# Shaping a nanobody against an Imm33-like protein

Target, an Imm33-like domain-containing protein from Bacteroidota: MTWKEYEEVQKQICKENGADWQATPPDFIIGLATNLDKTPIYGVRDVRSDKTSGWYIWSGEYSAADDFYKPVCAAHLVDLFPPIVHYLGLAEGWRFIIDKDGYEDIWYEQD

Starting nanobody: QVQLQESGGGLVQPGGSLRLSCAASGTTFSLIIMGWYRQAPGKERELVASITKRGRTNYAESVEGRFTISRDNVKNTLYLQMNSLKPEDTAMYYCRDLVYGSWGQGTQVTVSS

In silico complex, binder last:
């Protein structure tokens, strides 16, 4: 799958949920916690900046440790865990939870 | 990794119908988004239809209203119901996993009088 092909799927996910599609360029930074082999997998899209997508993604239990998130390029998720890539088009303020059993929850959290 | 096997292709007259099937194995089918592609001779593969995990469908403009994509998560099978077939629908049809990018081997559909 090319990044452009993933973006077309992202647009369908956004349409399904009533979200605007907001690009995550493949070279933009995602805050990624280690051990995406656990479930649930959580994603939160905060405000985007010049080189950061606004995405923070983790699996299992959250930690407040200073090094919990590591910076990775969004394209790296294709190699690590492709299912996450479909959600990266959700706009700022959107969140998701997914698990290994097909659970999917996508919502907007307004501050 | 998913293994995909298409079936149900064949020769049909214009205005006829066919139902394609795609059997999936080696993955949890309910967790993946699926699509049908086609490739006519001398052309690139094009997306015909896609379906999300929750069943939202999308169609190429050229087939909208004539083709219906569906899925059976119990049988791990993707379907394409093709109605009102036209000669320009003649192509090799492929199913695809839109998470990992795996392709089936294809099934030939030929619409000829």
């Amino acid at each position: 799958m090319t990044w452009k092909e993933y973006e077309e799927v992202q647009k369908q996910i956004c349409k399904e949920n009533g979200a605007d599609w907001q690009a995550t360029p493949p070279d933009f930074i995602i805050g990624l916690a280690t051990n995406l082999d656990k479930t649930p997998i959580y994603g939160v899209r905060d405000v985007r900046s010049d080189k950061t997508s606004g995405w923070y993604i983790w699996s299992g239990e959250y930690s407040a440790a200073d090094d919990f998130y590591k910076p990775v390029c969004a394209a790296h998720l294709v190699d690590l865990f492709p299912p996450i890539v479909h959600y990266l088009g959700l706009a700022e303020g959107w969140r998701f939870i997914i698990d290994k059993d097909g659970y999917e929850d996508i919502w907007y959290e307004q501050d | 990794q998913v293994q995909l096997q298409e079936s149900g292709g064949g020769l049909v007259q214009p205005g006829g119908s066919l139902r394609l099937s795609c059997a999936a194995s080696g993955t949890t089918f309910s967790l993946i988004i699926m699509g049908w592609y086609r490739q006519a001779p001398g052309k690139e593969r094009e997306l015909v239809a896609s379906i999300t995990k929750r069943g939202r469908t999308n169609y190429a403009e050229s087939v909208e209203g004539r083709f219906t994509i569906s899925r059976d998560n119990v049988k791990n099978t993707l379907y394409l119901q093709m109605n009102s077939l036209k000669p320009e629908d003649t192509a090799m049809y492929y199913c695809r996993d839109l998470v990992y990018g795996s392709w089936g081997q294809g099934t030939q559909v030929t619409v000829s009088s």

The site spans the target's N-terminal stretch from M1 to N17, a patch from F81 to Y87, and a strand-and-loop region from I98 to I106. Numbering runs sequentially along each chain rather than following an antibody scheme. All structures and binding outcomes here are computed, not measured. Each trial mutates the parent, meaning the best binder so far.

## Trial 1

Problem: Is the binder with L98V predicted to be weaker or stronger?

Solution: Much weaker. In CDR3, L98 rests against target M1 and V9, while its backbone hydrogen-bonds to target H86. The variant cannot be placed reliably, perhaps because valine is shorter and branches beside the backbone.

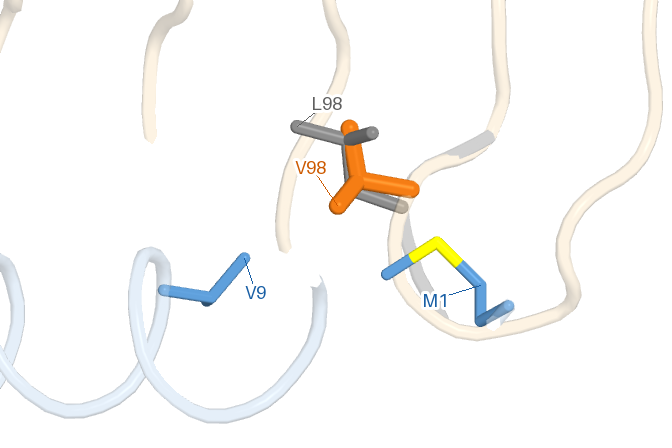
L98V overlaid on the parent's pose near target M1 and V9, with the old side chain gray, the new orange and target residues blue. Here and below, any dashes link polar atoms that lie close in one sampled model; a bond that most other predictions lack is treated as absent in the text.

## Trial 2

Problem: Does G101E help or hurt predicted binding?

Solution: It hurts badly. This CDR3 glycine only grazes target M1, yet glutamate leaves the binding arrangement uncertain. The loop may need glycine's small size or flexibility.

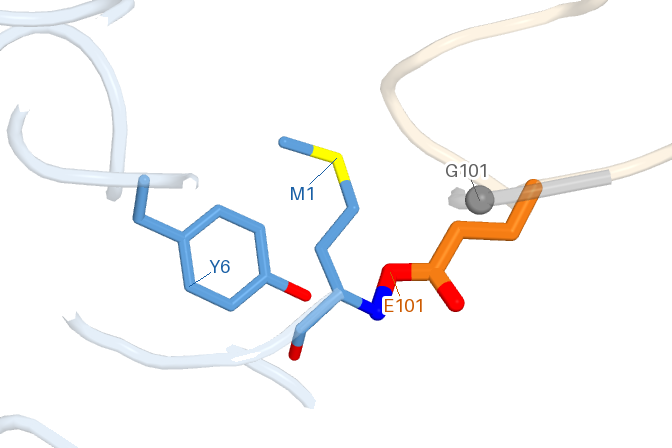
G101E with target M1 and Y6.

## Trial 3

Problem: What is G55L likely to do to binding?

Solution: Likely diminish it. G55 in CDR2 brushes target E16. Leucine finds no lasting partner, and binder I33 and L98 lose contact with target V9 and M1, respectively. The added bulk may disturb the loop.

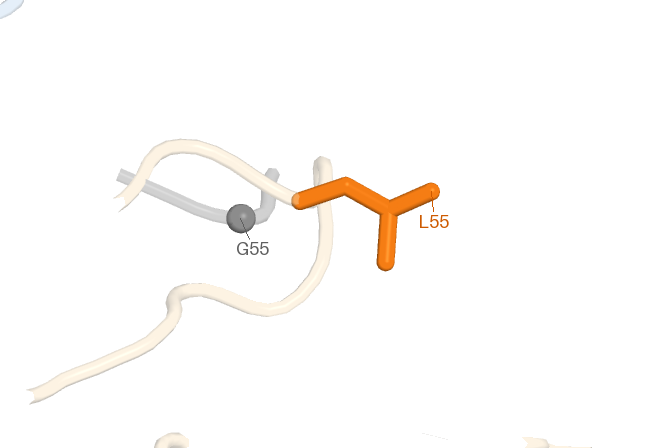
G55L, with no target residue near enough to draw.

## Trial 4

Problem: Is the modelled effect of G101S on affinity enhancing, neutral or detrimental?

Solution: Detrimental. Serine touches target M1 and hydrogen-bonds to its backbone, but binder V99 loses its backbone bond to target Y6. Even a small side chain here seems to unsettle CDR3.

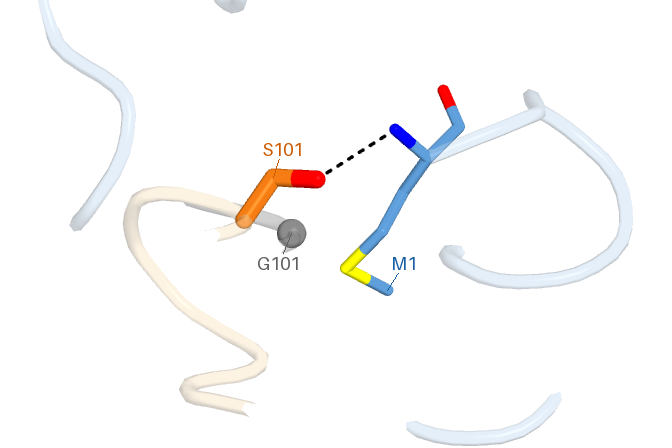
G101S with target M1.

## Trial 5

Problem: Should we expect the L98I variant to bind worse than the parent?

Solution: Yes, far worse. As with valine, no dependable complex emerges. Isoleucine matches leucine in size, so the early branch it shares with valine may be what fits poorly beside target M1 and V9.

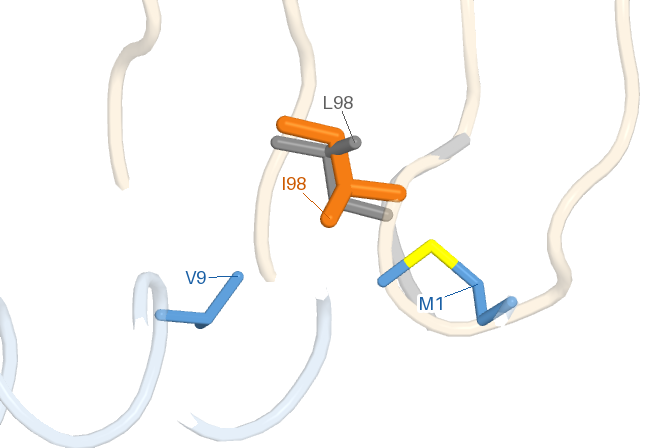
L98I overlaid on the parent's pose, with target M1 and V9.

## Trial 6

Problem: Is I33V expected to enhance or reduce affinity?

Solution: Enhance it. In CDR1, I33 contacts target V9, I13 and H86. Valine gives up I13, which binder T52 now touches, while binder R54 settles against target E104. Removing one carbon may let CDR2 sit closer. I33V joins the parent.

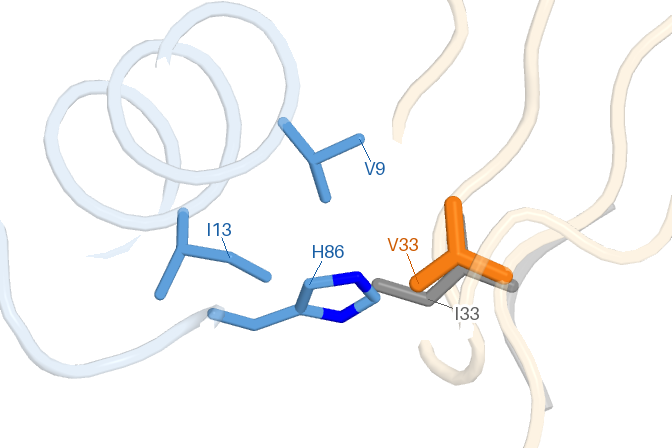
I33V with target V9, I13 and H86.

## Trial 7

Problem: With Y100R, is predicted binding weaker or stronger?

Solution: Far weaker. The CDR3 tyrosine lies against target P82 and P83, whereas the arginine variant has no trustworthy placement. Proline rings pair well with aromatic faces, and a flexible, charged chain is probably a poor substitute.

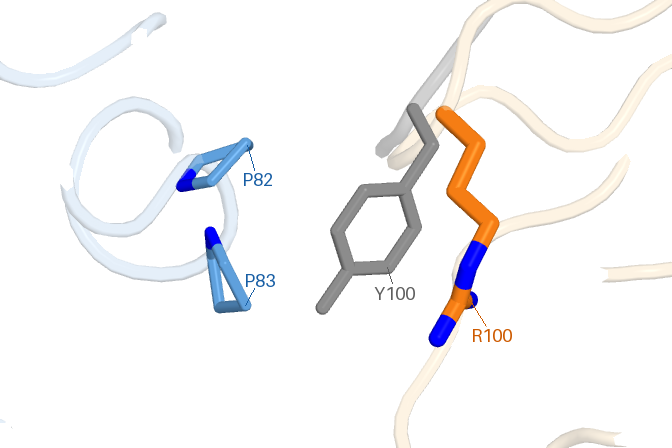
Y100R overlaid on the parent's pose, with target P82 and P83.

## Trial 8

Problem: Should G55V help or hurt in the model?

Solution: It hurts. Valine, like glycine, merely skims target E16, and the recently gained contacts of binder T52 and R54 disappear. Together with G55L, this suggests CDR2 needs a backbone shape that glycine adopts more easily.

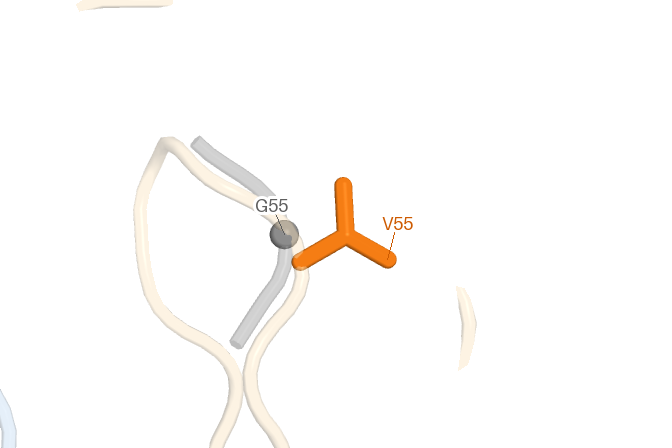
G55V, with no target residue within drawing range.

## Trial 9

Problem: How is V99P likely to affect binding?

Solution: It likely diminishes it sharply. V99 in CDR3 nestles against target P82, P83 and H86 and hydrogen-bonds through its backbone to target Y6. With proline, the docking becomes uncertain. Its rigid ring and missing amide hydrogen could both disrupt this arrangement.

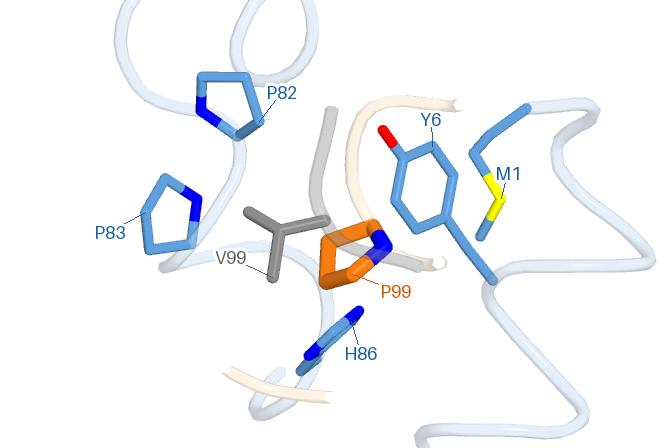
V99P overlaid on the parent's pose, with target M1, Y6, P82, P83 and H86.

## Trial 10

Problem: How would you classify the computed effect of V99H: enhancing, neutral or detrimental?

Solution: Detrimental. Histidine preserves the bond to target Y6 and adds one to H86, but loses P82. Binder T52 and R54 also lose their packing against target I13 and E104. A compact nonpolar side chain apparently fits better.

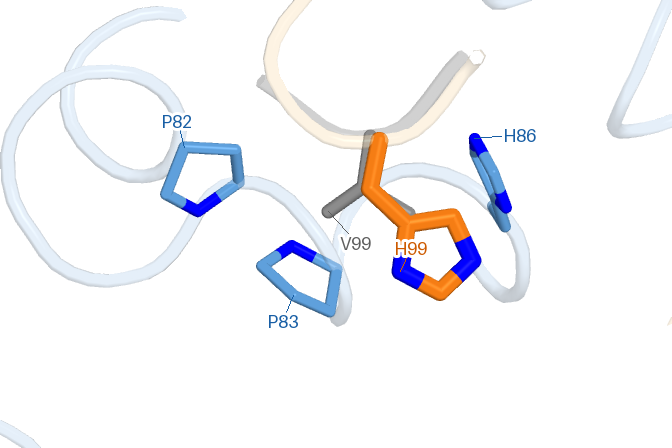
V99H with target P82, P83 and H86.

## Trial 11

Problem: Is the K53R variant predicted to bind worse than the parent?

Solution: No, better. In CDR2, lysine hydrogen-bonds to target Y87 and forms a salt bridge with E104. Arginine keeps the bridge and adds bonds to target H86 and the P83 backbone, plausibly because its broad tip reaches several partners. Binder T28 and L31 gain contacts with target D101 and I98, respectively, though binder R54 loses a bond to the E104 backbone. K53R is carried forward.

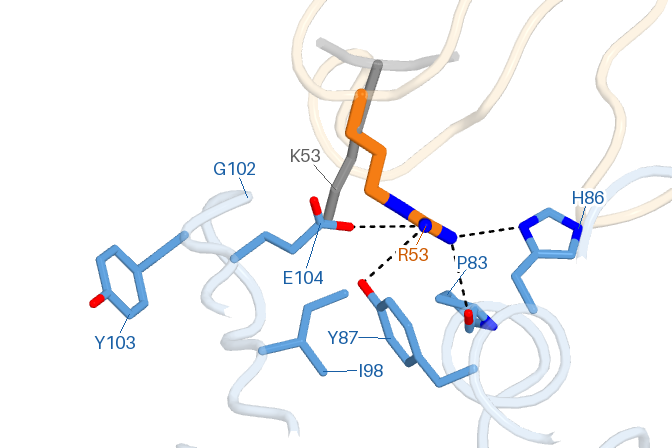
K53R with target P83, H86, Y87, I98 and E104.

## Trial 12

Problem: Do we expect S30G to raise or lower affinity?

Solution: Lower it. S30 in CDR1 hydrogen-bonds to the backbone of target D101, while glycine only grazes target G102. Binder R53 trades its P83 and H86 bonds for G102, and binder L31 leaves target I98. The serine hydroxyl may steady this whole edge.

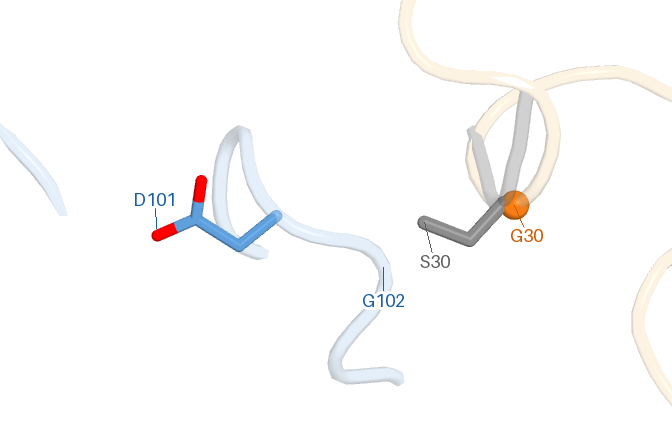
S30G with target D101 and G102.

## Trial 13

Problem: Does V33W make the modelled interaction weaker or stronger?

Solution: Much weaker. Tryptophan adds target Q12 and I13 to valine's contacts, and binder S50 bonds to Q12. However, binder T28 and L31 lose their contacts with target D101, I98 and G102. The large ring probably pushes CDR1 away.

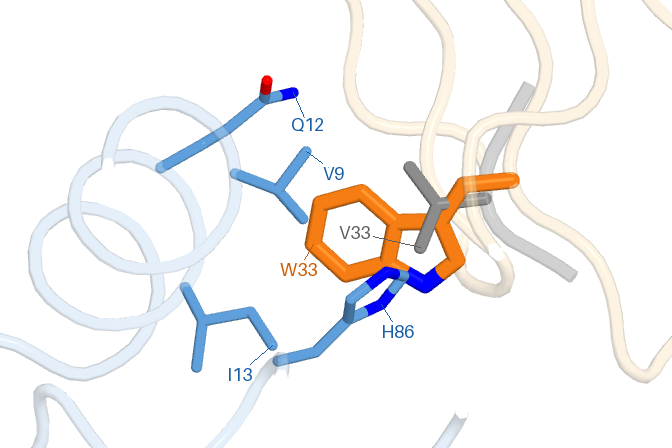
V33W with target V9, Q12, I13 and H86.

## Trial 14

Problem: Does V33T+Y100R help or hurt predicted binding?

Solution: It hurts greatly, leaving no reliable complex. Threonine introduces a hydroxyl where valine meets target V9 and H86. Since Y100R alone is already so damaging, threonine's own effect remains unknown.

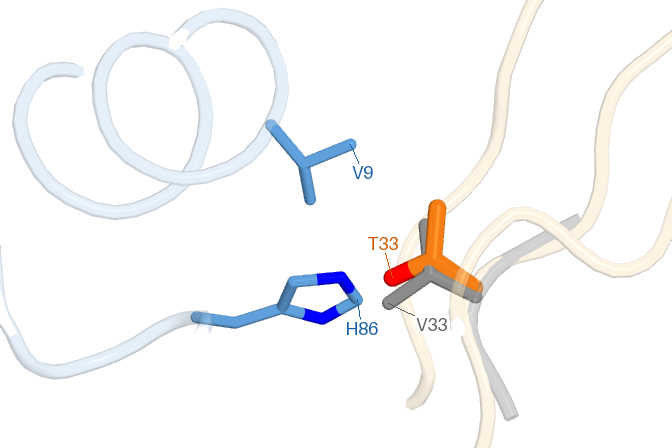
V33T overlaid on the parent's pose, with target V9 and H86.

## Trial 15

Problem: What is the likely effect of V99P+Y100R on binding?

Solution: A steep decline. Both CDR3 residues covering target P82 and P83 are replaced, and the binder's position becomes uncertain. Each mutation does this separately, and neither rescues the other.

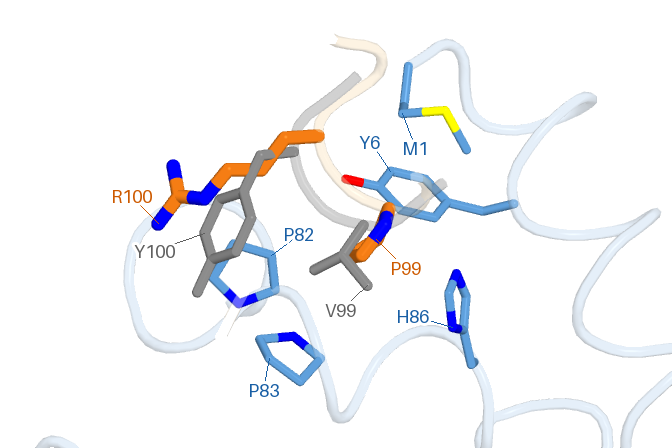
V99P+Y100R overlaid on the parent's pose, with target M1, Y6, P82, P83 and H86.

## Trial 16

Problem: Is S30T enhancing, neutral or detrimental for predicted affinity?

Solution: Roughly neutral. Threonine retains the hydrogen bond to the target D101 backbone. Set beside S30G, this suggests that the hydroxyl matters and the extra methyl adds little. The parent keeps serine.

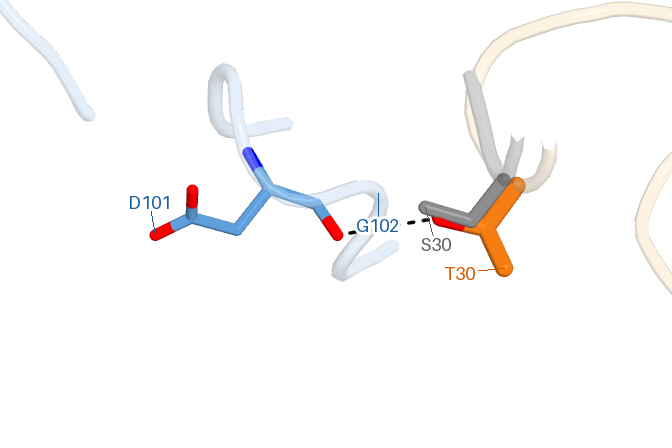
S30T with target D101 and G102.

## Trial 17

Problem: Would you expect T52H+R96N to bind worse than the parent?

Solution: Yes, far worse. T52 in CDR2 touches and hydrogen-bonds to target E16, and R96 in CDR3 forms a salt bridge with target E5. The variant has no convincing placement. Histidine's bulk or the lost charge could be responsible, but the pair cannot separate them.

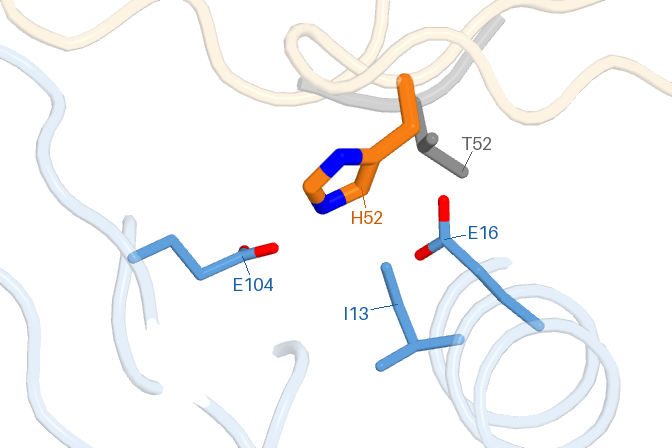
T52H overlaid on the parent's pose, with target I13, E16 and E104.

## Trial 18

Problem: Is R56Y+Y100W expected to be affinity-enhancing or affinity-reducing?

Solution: Enhancing. In CDR2, R56 rests on target E16. Y56 spreads across target Q12, K15 and E16, hydrogen-bonds through its backbone to Q12, and removes a positive charge near K15. W100 keeps tyrosine's contacts with target P82 and P83 using a larger ring. Neither mutation is tested alone, so they share the credit and both enter the parent.

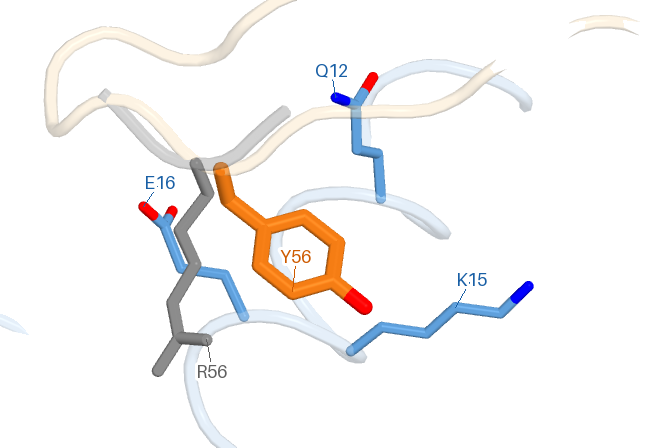
R56Y with target Q12, K15 and E16.

## Trial 19

Problem: Is predicted binding weaker or stronger with R53W+R96Q?

Solution: Far weaker, with no dependable arrangement. The parent's R53 bonds to target P83, H86, Y87 and E104, and its R96 pairs with target E5. Removing both positive charges plausibly costs both salt bridges, though we cannot apportion the damage.

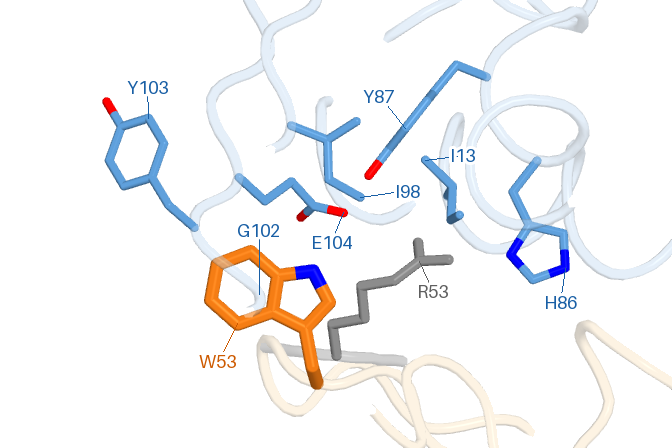
R53W overlaid on the parent's pose, with target H86, Y87, I98 and E104.

## What this target wants

The best design comes from trial 18 and carries I33V+K53R+R56Y+Y100W. It is predicted to bind far better than the start, with a confidently modelled interface.

Final sequence: QVQLQESGGGLVQPGGSLRLSCAASGTTFSLIVMGWYRQAPGKERELVASITRRGYTNYAESVEGRFTISRDNVKNTLYLQMNSLKPEDTAMYYCRDLVWGSWGQGTQVTVSS

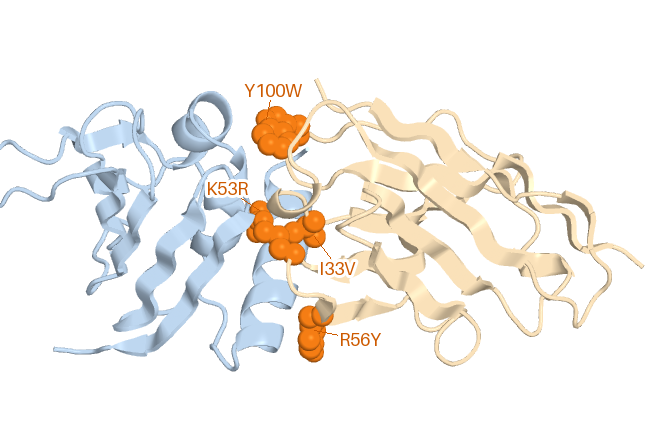
The final complex, with the target pale blue, the binder pale orange and side chains changed from the start as orange spheres.

In CDR3, the predictions favor leucine at 98 against target M1 and V9, valine at 99 beside target H86, and an aromatic ring at 100 over target P82 and P83. In CDR1, they favor a small hydroxyl side chain at 30 for the target D101 backbone and a compact valine at 33.

In CDR2, they favor arginine at 53, linking target E104 to P83, H86 and Y87. Tyrosine at 56 suits the target helix around K15, on evidence shared with W100. Binder T52, R54 and R96 engage target E16, E104 and E5 and look worth retaining, although none is tested alone.

The predictions argue against replacing the binder's glycines at 55 and 101, and against early branching at 98, proline or histidine at 99, arginine at 100, glycine at 30 and tryptophan at 33. As G101S, V99H and V33W show, a new contact can come with losses elsewhere, so judge each mutation across the whole interface.